# Shaping a minibinder against ZapA

The starting design is a 74-residue minibinder with two helices joined by a loop. It is modelled against ZapA, a cell division protein from Eubacteriales.

Starting design: SKKKLSKKQKKRIKELKKLMKENHKKFIKEWLKKVKEIYKKGGKASEKDEDEAIMMLFNFLIRQRMLFRKIKAI

Target: MPERVTVHINGRDFNIRSEYDEKYVSDIAYYVNKLIKDLLANNPRLDSLMATTLATVNVTDELFKAQKKLSEYENTPINKSAEYMDLNEAYQEALKKIEKLQEELNNKADELVKTKLNTEDLYQQLSRIKEGTSQDSDSKTIKNNNKKNNNNNNVK

In silico complex, binder last:
């Protein structure tokens, strides 16, 4: 019988309609909330999306390991192990893509913060010009040293 | 297992494992799509994006752990 359960995750309340009992849903919510909060506390540069993504990776990895362990406990033949190996490869590739995208997202967020700060400084300079005083400062000019230094010697 | 599993029980476990695998694949695909969409918007996640990501993870975890417990109870 579906139950409505209110859970608290990452500072927000969610009203969940679940076919699972309230204690189970609340226990899962507590676990998810703790994992996200621990990631944020230990990694101050993470935002909530990145912390949730890292929590997702950890949870998915633990579930996959548990599934593999369960299969070994039941003496599953090697051809079923091969199926799990294919899934594990796809999962590991997805994990690597998530990590790369999250690093790019964090770098992009840093760039946006820097751009916002530069825009605010320019707006303040424009306001000074409108008031009849111009502080001649081009320190907000972007120092562009984007010389890529990629020494990737991948021979094969 | 130390228990002798019936043919019906073995079939049920196979069905549950298939569901777990399908849910895993679906979740990973949806998650990567969500992250890529945020990245295409300049990499800034809105509060709504963050809430949706949290709910995706929560719903996936609830489903997968319940399926795992059902297998273990057999």
């Amino acid at each position: 019988m579906p139950e409505r359960v209110t859970v608290h995750i990452n500072g927000r309340d969610f009203n969940i309609r679940s076919e699972y009992d309230e204690k189970y849903v609340s226990d899962i919510a507590y676990y998810v909330n703790k994992l996200i909060k621990d990631l944020l506390a230990n990694n101050p540069r993470l935002d909530s999306l990145m912390a949730t993504t890292l929590a997702t990776v950890n949870v998915t990895d633990e579930l996959f390991k548990a599934q593999k362990k369960l299969s070994e406990y039941e003496n599953t033949p090697i051809n079923k192990s091969a199926e799990y190996m294919d899934l594990n490869e796809a999962y590991q590739e997805a994990l690597k893509k998530i990590e790369k995208l999250q690093e790019e997202l964090n770098n992009k967020a840093d760039e946006l913060v820097k751009t916002k700060l530069n825009t605010e400084d320019l707006y303040q300079q424009l306001s000074r010009i409108k008031e009849g005083t111009s502080q001649d400062s081009d320190s907000k000019t972007i120092k562009n040293n984007n010389k890529k230094n990629n020494n990737n010697n991948n021979v094969k | 297992s130390k228990k002798k599993l019936s043919k019906k029980q073995k079939k049920r476990i196979k069905e549950l494992k298939k569901l777990m695998k399908e849910n895993h694949k679906k979740f990973i695909k949806e998650w990567l799509k969500k992250v890529k969409e945020i990245y295409k918007k300049g990499g800034k996640a809105s509060e709504k994006d963050e809430d949706e990501a949290i709910m995706m993870l929560f719903n996936f975890l609830i489903r997968q752990r319940m399926l795992f417990r059902k297998i273990k109870a057999i």

All structures and binding effects here come from computation, so however plausible they look, they remain unmeasured predictions.

The binder's helix 1 lies along helical parts of ZapA, meeting target residues such as Thr56, Glu74 and Ala94. Helix 2 runs from the target's strand residues Ile9, Arg12 and Phe14, past its Tyr24 and Ile28, to its Leu70. Each trial changes the binder and is compared with the template, the best design up to that point.

## Helix 2 and the loop end of helix 1

Trial 1 changes lysine 70 to glutamate, which is predicted to be tolerated. Lys70, late in helix 2, has no lasting contact with ZapA, so reversing its charge may matter little. The variant's placement is uncertain, however, and the template stays.

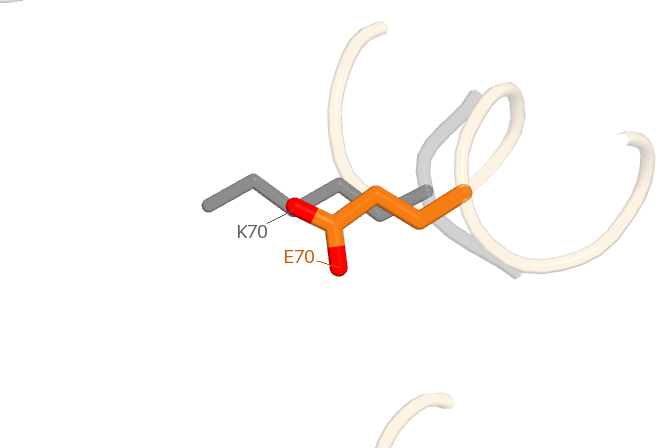
Lysine 70 to glutamate, with no target residue near enough to draw; close-ups show old side chains in gray, new ones in orange and target residues in blue. Throughout, dashed lines are the polar contacts of just the one model drawn; the text follows the consensus of the predictions, so the two can differ.

In trial 2, leucine 32 to methionine is predicted to be tolerated, with no gain to carry forward. Leu32 in helix 1 rests against the target's Ala94 and Lys97, while methionine keeps only Ala94. A similarly sized nonpolar side chain seems to serve about as well.

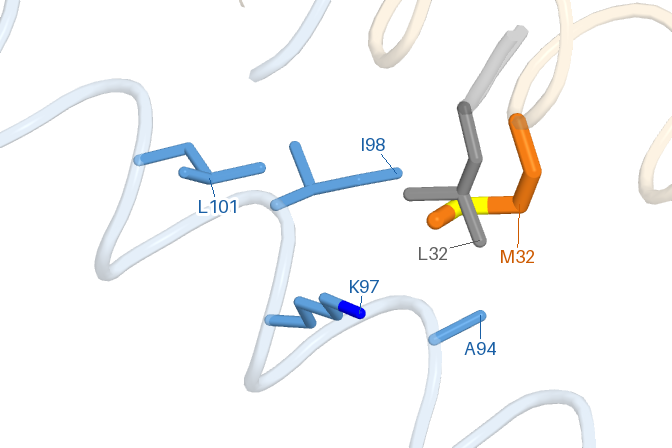
Leucine 32 to methionine, with target Ala94, Lys97, Ile98 and Leu101.

Trial 3 pairs aspartate 51 to alanine with alanine 53 to aspartate, both in helix 2. The pair is predicted to be damaging and is dropped. Asp51 lies against the target's Phe14 and forms a salt bridge with its Arg12, while Ala53 grazes its Leu49 and Thr52. The variant cannot be placed reliably, but losing a charge pair or putting a charge beside a leucine could each be costly.

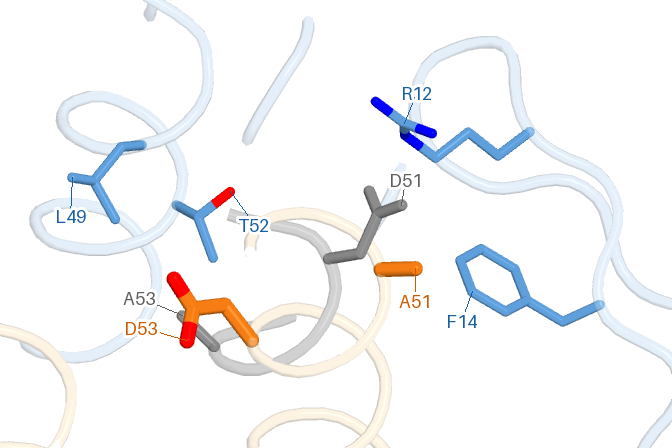
Aspartate 51 to alanine and alanine 53 to aspartate, with target Arg12, Phe14, Leu49 and Thr52.

Trial 4 combines valine 35 to leucine with glutamine 64 to leucine. Predicted to be advantageous, this design becomes the template. In helix 1, position 35 trades the target's Leu101 for its Ile98. In helix 2, position 64 still meets the target's Leu63, although binder Phe60 loses that contact. Leucine favors helices and suits these nonpolar partners, so either change could contribute.

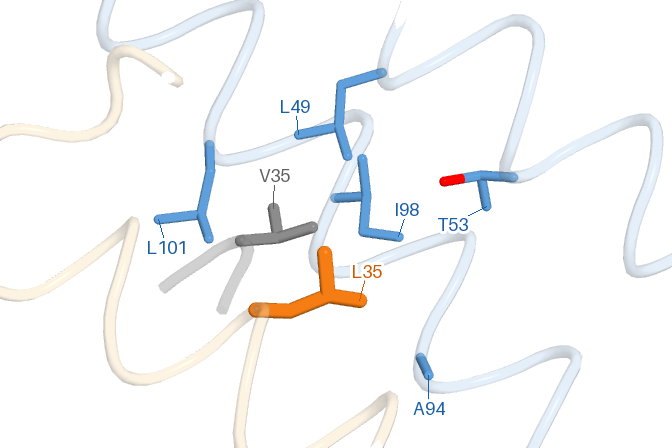
Valine 35 to leucine, with target Leu49, Thr53, Ala94, Ile98 and Leu101.

Arginine 65 to phenylalanine, trial 5, is predicted to be damaging and is not kept. Arg65 in helix 2 lies along the target's Ile28 and Tyr31 and forms a salt bridge with its Glu62. The ring adds the target's Tyr24 and Leu63 but cannot make that bridge, and binder Leu61 loses Tyr31. The added nonpolar contact apparently fails to repay these losses.

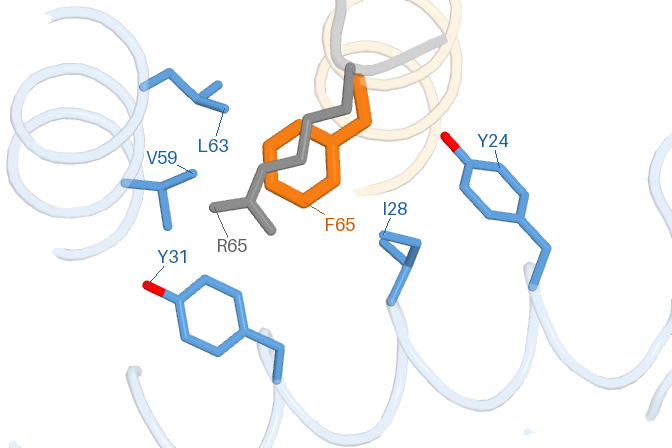
Arginine 65 to phenylalanine, with the old binder laid onto the new pose, near target Tyr24, Ile28, Tyr31, Val59 and Leu63.

## Along helix 1

Trial 6 changes lysine 21 to leucine, phenylalanine 60 to methionine and isoleucine 74 to valine. The set is predicted to be strongly advantageous and becomes the template. In helix 1, Lys21 touches the target's Tyr84, and leucine also reaches its Ile78 and Glu83. In helix 2, position 60 moves from the target's Val59 to its Leu63. Terminal position 74 makes no lasting contact either way.

Binder Lys17 also gains the target's Ile78 and a hydrogen bond to its Thr76 backbone, and binder Lys25 reaches target Asp86. Closer seating of helix 1 is a plausible explanation, but no single change can be credited.

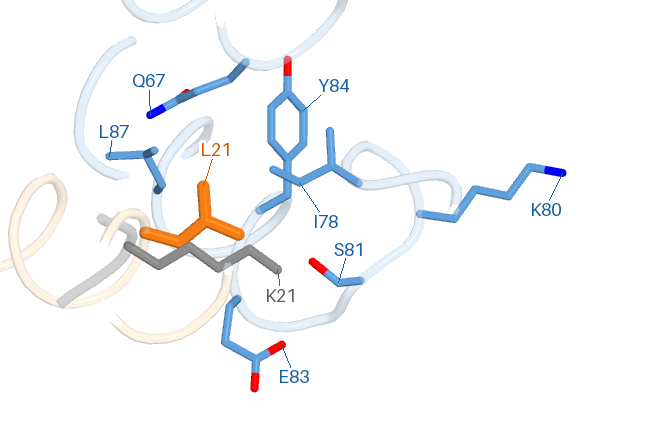
Lysine 21 to leucine, with target Gln67, Ile78, Lys80, Ser81, Glu83, Tyr84 and Leu87.

Trial 7 makes two changes in helix 1, lysine 18 to leucine and leucine 35 to glutamate. Together they are predicted to be severely damaging, so the template stands. Leu18 still touches the target's Glu83 but loses lysine's salt bridge to it. Glu35 gains a hydrogen bond to the target's Thr53 and gives up its Ile98. One hydrogen bond may be poor payment for a lost charge pair and a carboxylate among nonpolar side chains.

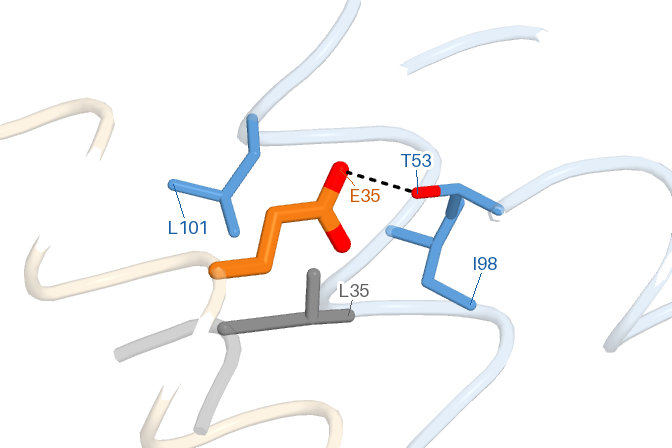
Leucine 35 to glutamate, with target Thr53, Ile98 and Leu101.

In trial 8, isoleucine 13 to glutamine and alanine 45 to glycine are jointly predicted to be very damaging, and neither is kept. Ile13 in helix 1 leans on the target's Glu74, whereas glutamine finds no stable partner. In the loop, glycine only brushes the target's Leu49, which alanine rests against. The binder shifts, perhaps because both supports weaken and glycine loosens the loop.

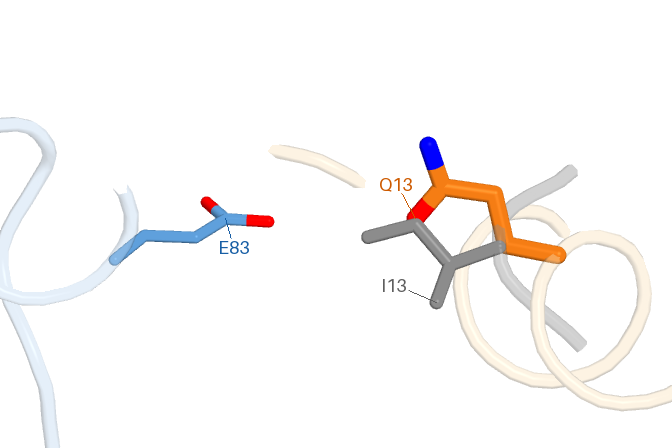
Isoleucine 13 to glutamine, with the old binder laid onto the new pose, near target Glu83.

Trial 9, lysine 34 to leucine, is predicted to be advantageous and gives the next template. Neither side chain at this helix 1 position holds a contact with ZapA. Nearby, binder Trp31 gains a hydrogen bond to the target's Thr53 and binder Leu35 reaches its Leu101, while binder Ile13 and Lys17 lose contacts. The benefit may be indirect, and the contacts do not settle its cause.

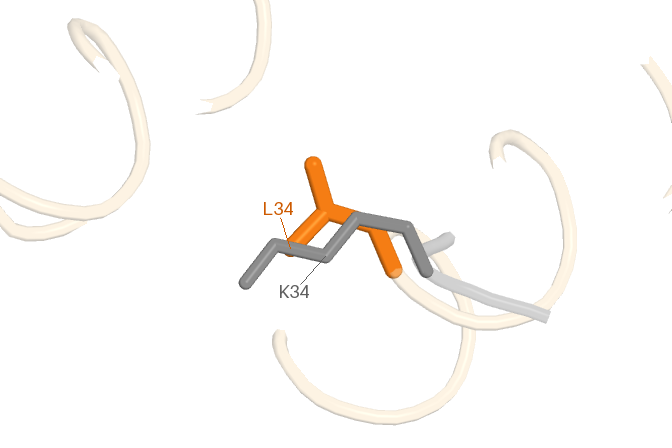
Lysine 34 to leucine, with no target residue near enough to draw.

Methionine 20 to valine and leucine 21 to isoleucine make up trial 10, which is predicted to be highly damaging and is discarded. Position 20 moves from the target's Leu63 to its Gln67, and position 21 leaves its Glu83 and Tyr84 for its Leu87. Binder Lys18 loses its salt bridge to Glu83. Both new side chains branch next to the backbone, which may suit this stretch of helix 1 poorly.

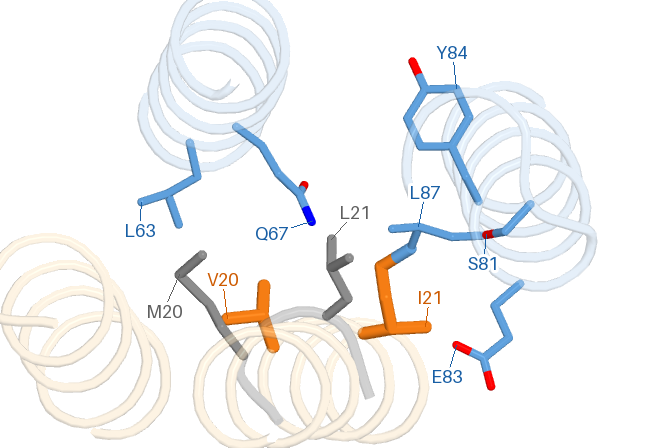
Leucine 21 to isoleucine and methionine 20 to valine, with target Leu63, Gln67, Ser81, Glu83, Tyr84 and Leu87.

## The contact faces of both helices

Trial 11 changes phenylalanine 27 to leucine, glutamate 47 to proline and arginine 65 to glutamate. The combination is predicted to be severely damaging and is set aside. Phe27 in helix 1 covers the target's Thr56, while Glu47 and Arg65 in helix 2 form salt bridges with its Arg12 and Glu62, respectively. No dependable placement emerges for the variant. Neither bridge can survive, and Glu65 might repel Glu62, but the blame cannot be divided.

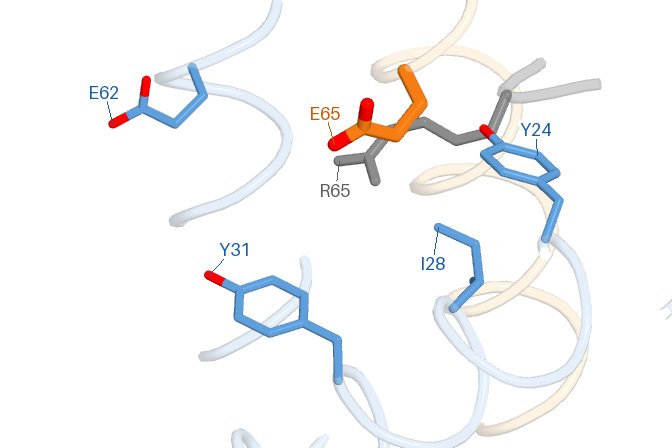
Arginine 65 to glutamate, with target Tyr24, Ile28, Tyr31 and Glu62.

Trial 12 changes only leucine 21 to alanine, and this is predicted to be highly damaging, leaving the template in place. Alanine keeps the target's Glu83 but loses its Tyr84, and the salt bridge from binder Lys18 disappears. Leucine's reach and shape probably help seat helix 1, which would also fit the poor showing of the isoleucine variant.

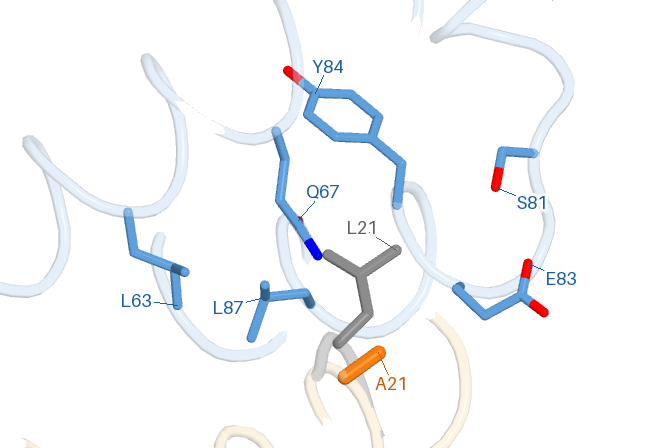
Leucine 21 to alanine, with target Leu63, Gln67, Ser81, Glu83, Tyr84 and Leu87.

For trial 13, methionine 20 to asparagine accompanies isoleucine 62 to phenylalanine. The pair is predicted to be very damaging and is not adopted. Met20 in helix 1 meets the target's Leu63. Ile62 in helix 2 nestles among its Tyr20, Tyr24 and Ile28, with a backbone hydrogen bond to Tyr24. The variant's position is uncertain, so a crowded ring at 62 and lost nonpolar contact at 20 remain only possibilities.

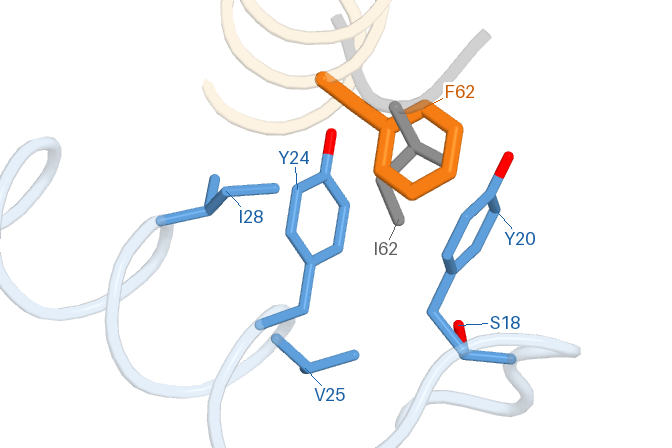
Isoleucine 62 to phenylalanine, with target Ser18, Tyr20, Tyr24, Val25 and Ile28.

Trial 14 brings together isoleucine 28 to histidine, leucine 35 to isoleucine and phenylalanine 58 to alanine. Predicted to be severely damaging, the set is dropped. In helix 1, position 28 leaves the target's Tyr91 for its Ala94, while position 35 keeps its Leu49 and Leu101. In helix 2, Phe58 fills a pocket formed by the target's Ile9, Ile16, Val25, Ile28 and Ala29, whose walls alanine scarcely reaches. That emptied pocket is a likely cost, though it is not tested separately.

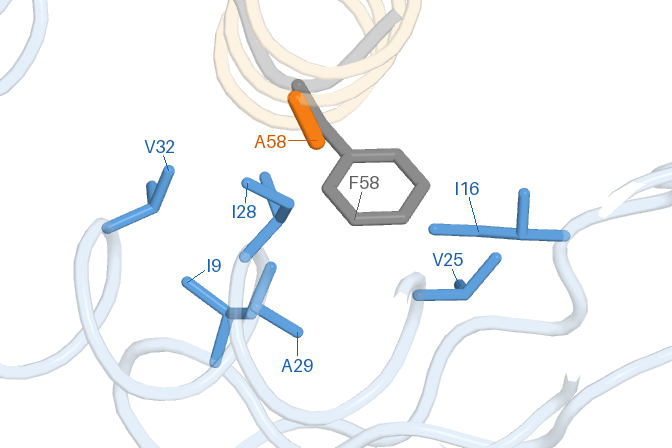
Phenylalanine 58 to alanine, with target Ile9, Ile16, Val25, Ile28, Ala29 and Val32.

## The loop and the helices it joins

Trial 15 changes isoleucine 38 to valine and alanine 45 to proline. This pair is predicted to be advantageous and becomes the template. Val38, late in helix 1, keeps the target's Leu49, and Pro45 in the loop touches both Leu49 and its Asp47. Binder Tyr39 gains a hydrogen bond to that Asp47 and contacts with the target's Leu49 and Met50. Proline may stiffen the loop, or the smaller valine may make room for the tyrosine.

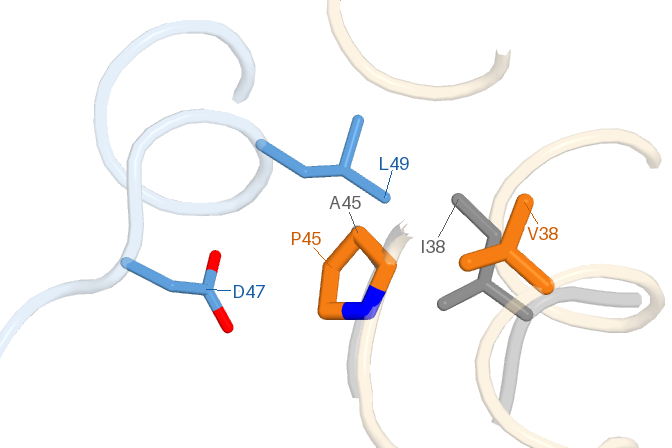
Alanine 45 to proline and isoleucine 38 to valine, with target Asp47 and Leu49.

In trial 16, methionine 66 to phenylalanine is predicted to be tolerated, and the template is unchanged. This helix 2 position keeps the target's Tyr20 and the backbone hydrogen bond to its Tyr24, but no longer lies against Tyr24. Either large nonpolar side chain appears adequate.

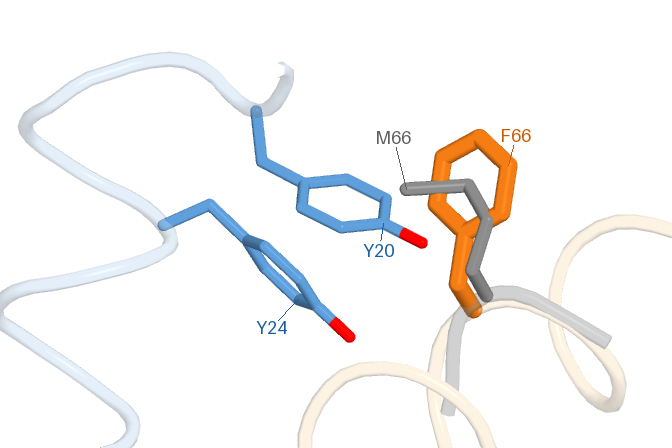
Methionine 66 to phenylalanine, with target Tyr20 and Tyr24.

Isoleucine 28 to serine, trial 17, is predicted to be highly damaging and is left behind. Binder Ile28 in helix 1 presses against the target's Tyr91, whereas serine only skims it and the target's Leu87. Binder Leu21 and Lys25 also lose contacts. This site seems to need nonpolar bulk, consistent with the earlier histidine variant.

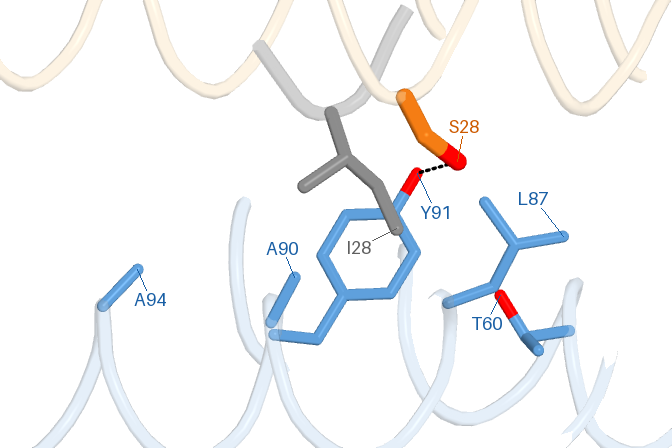
Isoleucine 28 to serine, with target Thr60, Leu87, Ala90, Tyr91 and Ala94.

Trial 18 changes methionine 20 to asparagine alone. It is predicted to be severely damaging and is not kept. Met20 now rests on the target's Gln67, while asparagine hardly reaches Gln67 or the target's Leu63, and binder Lys18 loses its salt bridge. As with valine, a shorter side chain less suited to a helix may unsettle helix 1. This change could be enough to explain trial 13.

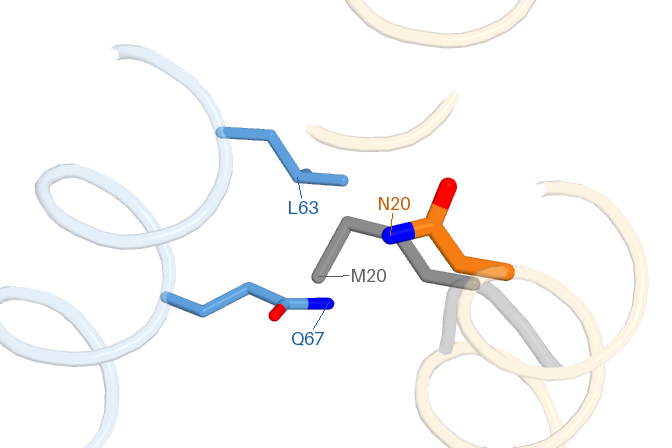
Methionine 20 to asparagine, with target Leu63 and Gln67.

## What ZapA asks of a binder

The best design comes from trial 15 and carries the changes of trials 4, 6, 9 and 15. It is predicted to be strongly advantageous over the start, and its interface is modelled with confidence.

Final design: SKKKLSKKQKKRIKELKKLMLENHKKFIKEWLKLLKEVYKKGGKPSEKDEDEAIMMLFNMLIRLRMLFRKIKAV

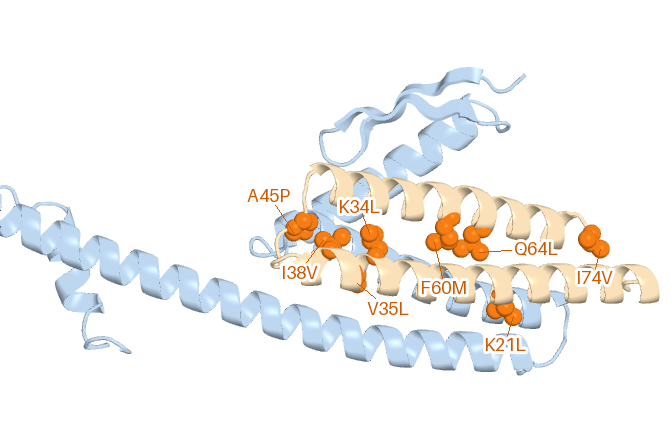
The whole final complex, with the target in pale blue, the binder in pale orange and side chains that differ from the start as orange spheres.

The predictions favor substantial nonpolar side chains along helix 1. Single changes give the clearest support to binder Met20 near the target's Leu63 and Gln67, Leu21 against its Tyr84, and Ile28 against its Tyr91. Grouped changes suggest keeping binder Phe58 in its nonpolar pocket, leucine at 35 and 64, and Val38 with Pro45 beside the target's Leu49. Leucine is also favored at binder position 34, for unclear reasons, while 32 and 66 accept similar nonpolar substitutes.

Charged partners appear useful too: binder Arg65 near the target's Glu62 and, on grouped evidence, Lys18 at its Glu83 and Glu47 and Asp51 at its Arg12. The predictions argue against giving up these charges, placing a charge at binder position 35, or putting small or polar side chains at 20, 21 and 28.